The target is a bacterial NIF system FeS cluster assembly NifU C-terminal domain-containing protein.

Target sequence: MINEIEEILDEIRPYMRLHSGGVEVVEVDECCGIVKVRLAGACASCPLAEITLKGLVETVIKERAEWVKEVIAVKDICE

Starting nanobody binder, numbered sequentially along the chain: QVQLVESGGGLVQPGRSLRLSCAASGYSSSYHLLAWYRQAPGKQRELVASILLYGEAGYADSVKGRFTISRDNGKNTVYLQMNSLKPEDTAVYYCNVEPRSYWGQGTQVTVSS

All structures and effects described here come from computational prediction, and real binding may differ.

## Candidate 1

With S50->T in CDR2 and P99->Y in CDR3, predicted binding was weaker than for the starting nanobody, which remained the parent sequence. Binder T50 kept serine's hydrogen bond to target H19 and added contact with target Y15. Binder Y99 reached target L56 but lost proline's backbone hydrogen bond to target R64, a possible cost.

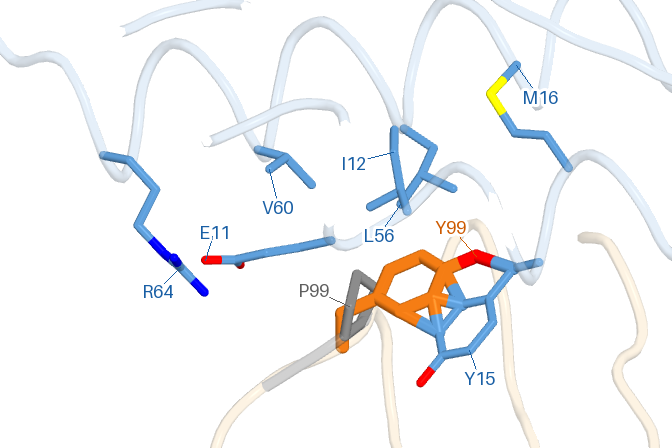
P99->Y near target I12, Y15, L56 and R64, with the old side chain gray, the new one orange and target residues blue. Here and below, any dashes link polar atoms that lie close in one sampled model; the text goes by what most predictions agree on, which may be fewer bonds.

## Candidate 2

Pairing S50->N with G58->N in CDR2 was computed to be strongly unfavorable. Binder S50 had hydrogen-bonded to target H19, and G58 had grazed target L18 and H19. No reliable pose emerged, so the new contacts were unknown.

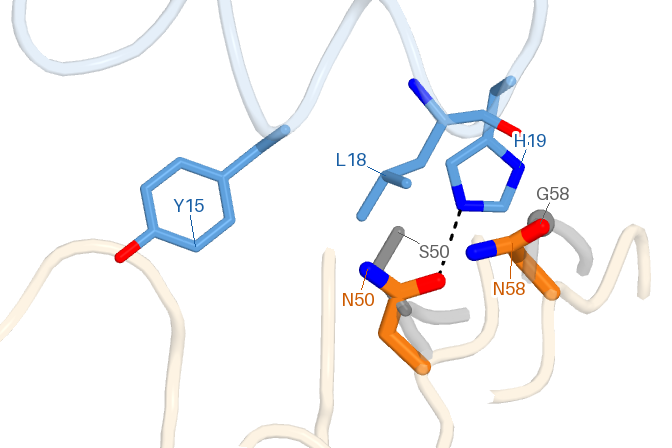
S50->N and G58->N with target Y15, L18 and H19.

## Candidate 3

P99->V alone gave stronger predicted binding and became the parent sequence. Valine preserved the backbone hydrogen bond to target R64 and the contact with target Y15, while trading target I12 for E11 and L56. Its compact, branched side chain probably filled this partly hydrophobic site without disturbing the backbone.

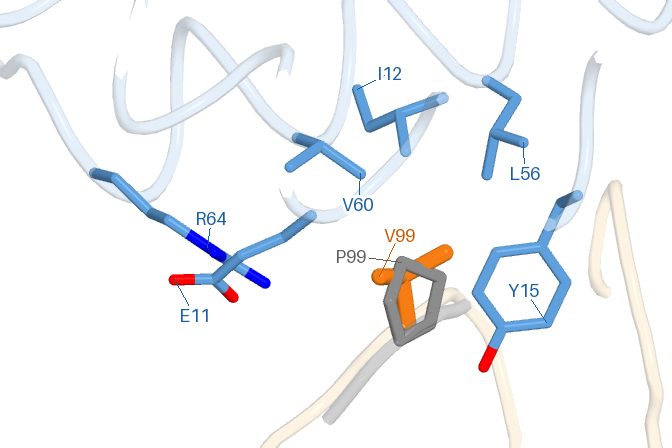
P99->V among target E11, I12, Y15, L56, V60 and R64.

## Candidate 4

The CDR3 changes V99->P and R100->K weakened predicted binding. Lysine maintained arginine's salt bridge to target E63, but proline gave up target E11 and Y15 while picking up T59. Since valine had already outperformed proline, the reversal probably contributed.

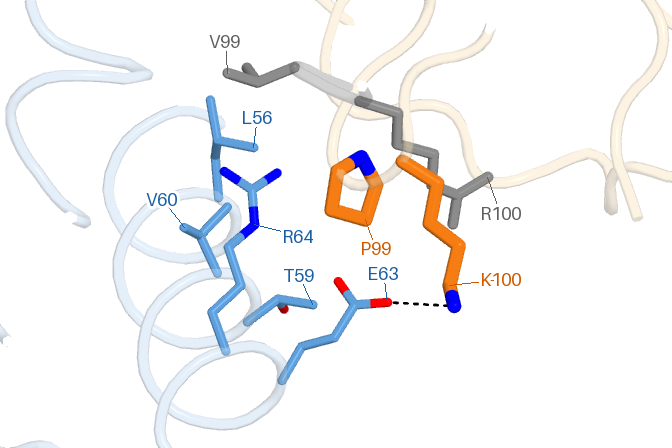
V99->P and R100->K near target L56, T59, E63 and R64, with the old binder overlaid on the new pose.

## Candidate 5

Y59->F in CDR2 left predicted binding essentially unchanged and was not kept. Both rings only brushed target L18, suggesting that the tyrosine hydroxyl did little at the interface.

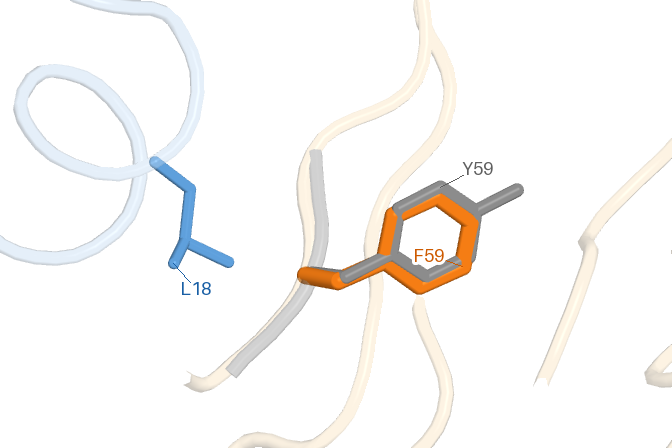
Y59->F beside target L18.

## Candidate 6

Predicted binding was much weaker with L33->R in CDR1 and E56->T in CDR2. Binder L33 had rested against target Y15 and L56, and binder E56 against target A49. Placing a charge on the hydrophobic Y15 and L56 surface could be costly, but the model found no dependable pose to support that explanation.

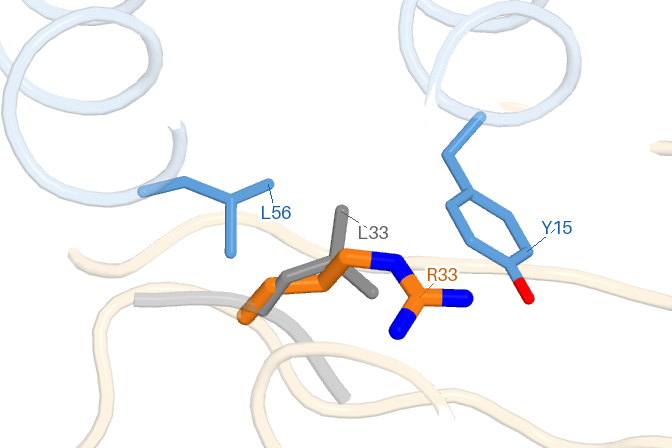
L33->R with target Y15 and L56.

## Candidate 7

Together, S28->T in CDR1 and E98->D in CDR3 were computed to be unfavorable. Binder position 28 made no consistent target contact with either residue, and the shorter aspartate still met target L56. The contacts left the decline unexplained.

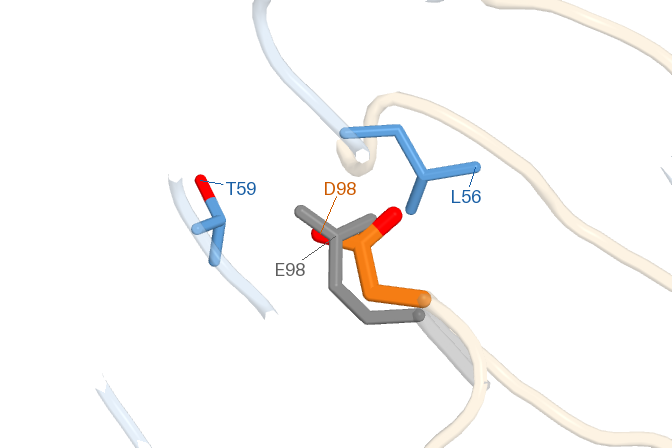
E98->D near target L56 and T59.

## Candidate 8

H32->S in CDR1 with L53->E in CDR2 made predicted binding far weaker. The binder's histidine ring had covered target T52, G55 and L56, whereas serine scarcely reached T52. Binder position 53 skimmed target T52 both before and after. Losing the ring's coverage was a plausible cause, although the added charge may also have mattered.

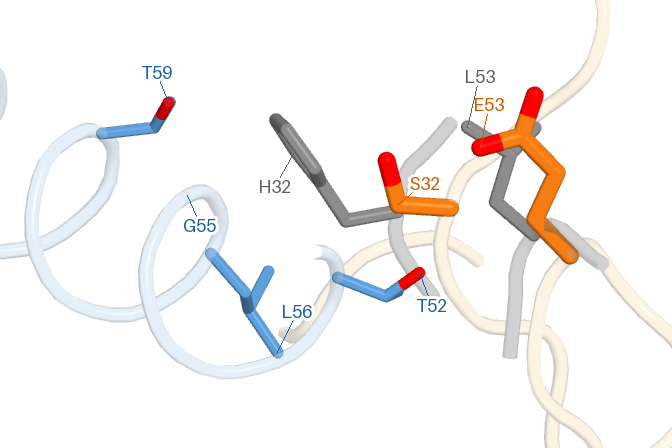
H32->S and L53->E near target T52, G55, L56 and T59.

## Candidate 9

The single change G58->Y was computed to be highly unfavorable. Tyrosine pressed against target L18, but binder framework residue L47 lost its contacts with target P14 and L18, and binder S50 lost target Y15. The bulky ring apparently gained its own contact at its neighbors' expense.

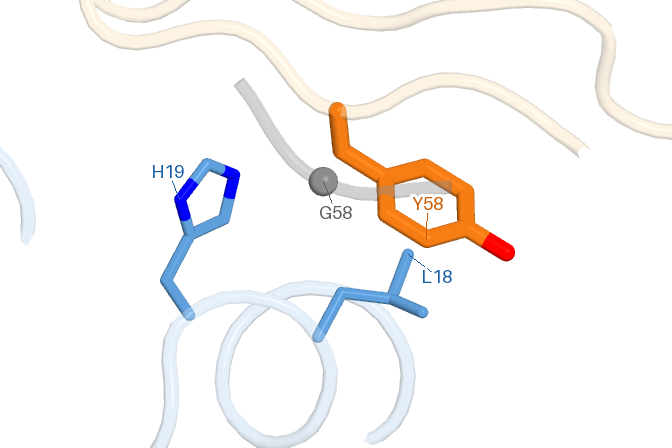
G58->Y beside target L18 and H19.

## Candidate 10

On its own, L52->S in CDR2 sharply weakened predicted binding. Leucine had nestled among target H19, A49, T52 and L53, and serine retained only T52. A small polar residue probably left this largely nonpolar hollow unfilled.

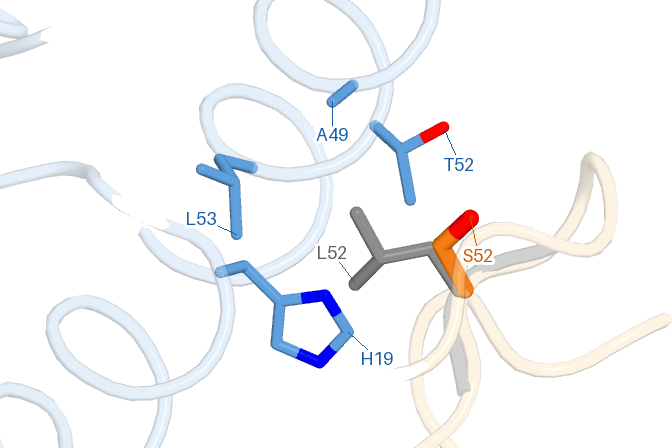
L52->S among target H19, A49, T52 and L53.

## Candidate 11

With H32->F and L52->G, predicted binding was far weaker. Phenylalanine covered target T52, G55 and L56 just as histidine had, while glycine made only glancing contact with target H19 and T52. Given the serine result, removing binder L52 was the likelier cause, leaving phenylalanine's own effect unresolved.

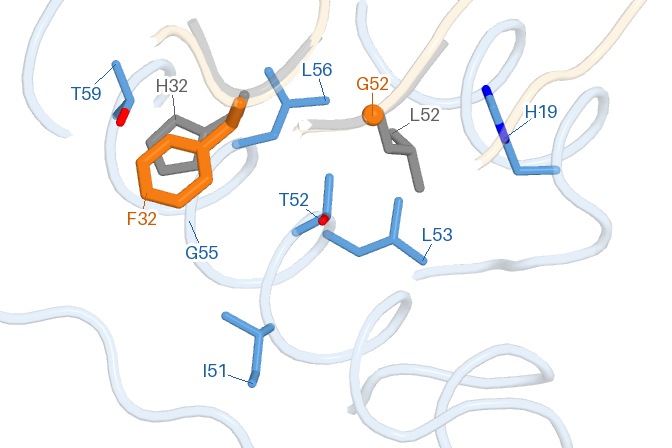
H32->F and L52->G near target H19, T52, L53, G55 and L56.

## Candidate 12

Combining L34->W in CDR1 with E98->L proved unfavorable in the computation. Neither residue at binder position 34 held a steady target contact. Although more hydrophobic than glutamate, binder L98 made less contact with target L56, and binder S50 lost target Y15. Either change could have been responsible.

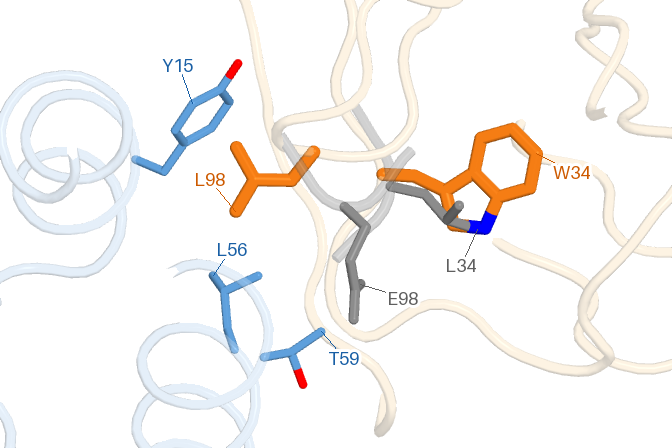
E98->L and L34->W with target Y15, L56 and T59.

## Candidate 13

For G58->K, predicted binding was weaker. Lysine lay against target L18 and H19, which glycine had only grazed. As with tyrosine, however, binder L47 lost target P14 and L18, and this time binder E56 also lost target A49. A long side chain seemed to crowd this spot too.

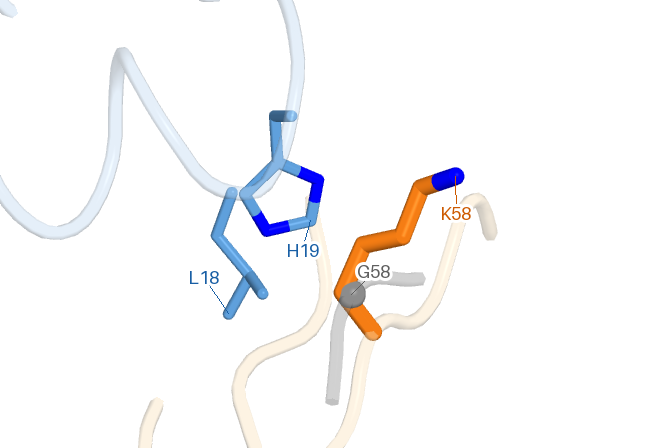
G58->K beside target L18 and H19.

## Candidate 14

G58->A together with S101->L in CDR3 was computed to be favorable, and both changes entered the parent sequence. Alanine's methyl group met target L18 and H19 without costing binder L47 its contacts, while binder S50 shifted its packing from target Y15 to H19. Binder L101 reached target E11 and R64, probably along their nonpolar stems, where serine had made no lasting contact. The gain could have come from either change or both.

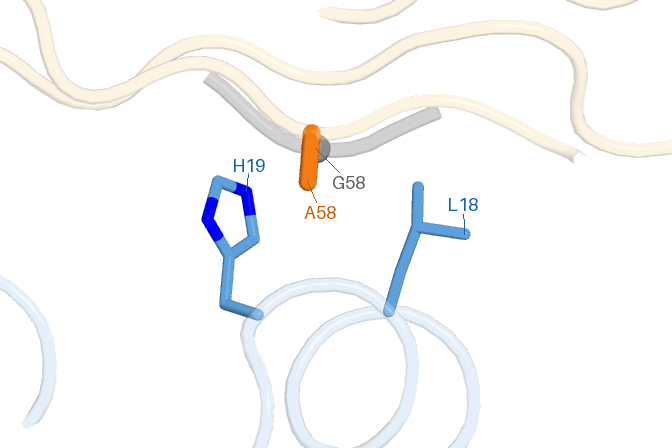
G58->A beside target L18 and H19.

## Candidate 15

Predicted binding was stronger with L34->W and Y59->L, and this pair joined the parent sequence. Binder W34 made no steady target contact, and L59, like tyrosine, only brushed target L18. Elsewhere, binder E56 gained contact with target L48 and a hydrogen bond to the backbone of target A49. An indirect adjustment of the loops was possible, but with W34 also present in the weaker candidate 12, neither change could be credited alone.

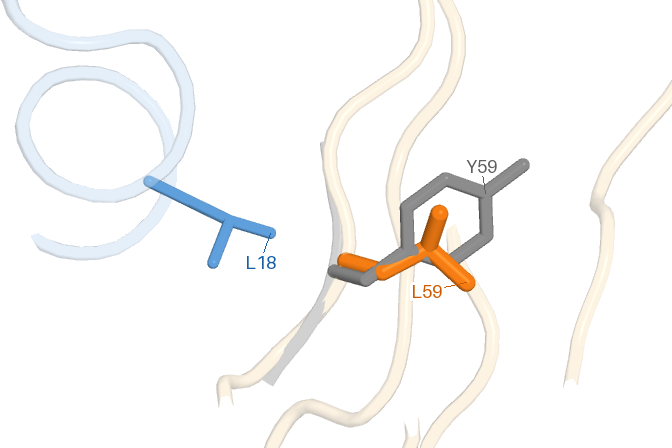
Y59->L beside target L18.

## Candidate 16

Y54->F in CDR2 with E98->V was computed to be strongly unfavorable. Phenylalanine stayed against target L48, and valine kept target L56 while adding Y15. However, binder E56 lost its hydrogen bond to target A49, binder V99 lost target E11, and binder S50 no longer packed against target H19. These scattered losses may have outweighed the new contact.

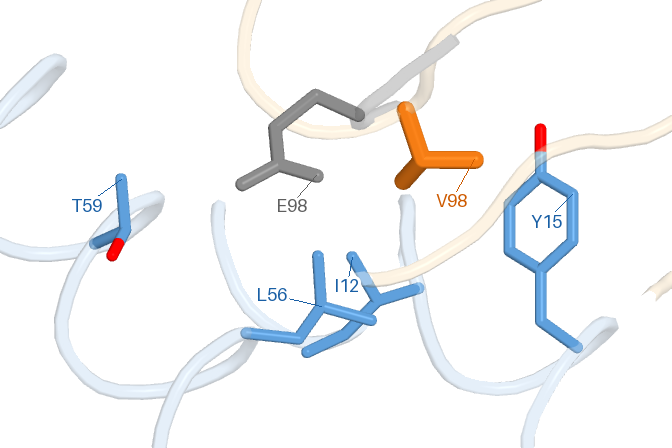
E98->V near target I12, Y15, L56 and T59.

## What the predictions favor

The best design was candidate 15, carrying L34->W, G58->A, Y59->L, P99->V and S101->L. Its modelled interface was confident, and its predicted binding was far stronger than at the start.

Final sequence: QVQLVESGGGLVQPGRSLRLSCAASGYSSSYHLWAWYRQAPGKQRELVASILLYGEAALADSVKGRFTISRDNGKNTVYLQMNSLKPEDTAVYYCNVEVRLYWGQGTQVTVSS

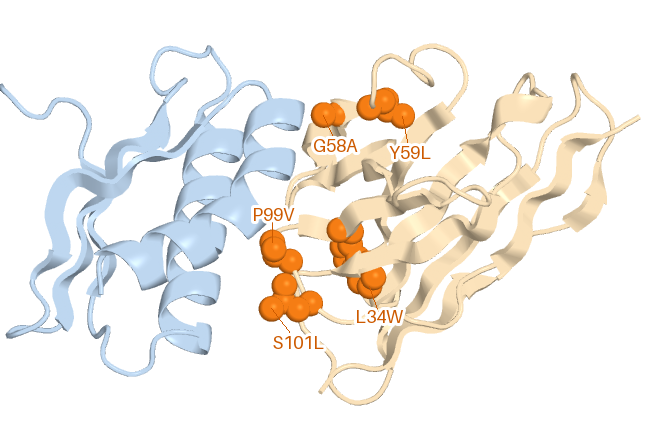
The final complex, with the target pale blue, the binder pale orange and side chains that differ from the start as orange spheres.

The predictions favor a close, largely nonpolar fit to the target's helices. Binder L33, A35, Y37, L47 and V99 surrounded target Y15, and the ring of binder H32 covered target T52, G55 and L56. The clearest single-change evidence supported leucine over serine at binder position 52 and valine over proline at 99. Position 58 suited a tiny residue, with alanine kept alongside leucine at 101.

The best design also held polar links from binder Y37 to target Y15, S50 to target H19, E56 to the target A49 backbone, the V99 backbone to target R64, and R100 to target E63.

The predictions argue against shrinking binder L52 or putting a long or bulky residue at 58. More tentatively, because these changes were only tried in pairs, they discourage serine at binder position 32, arginine at 33 and replacing E98.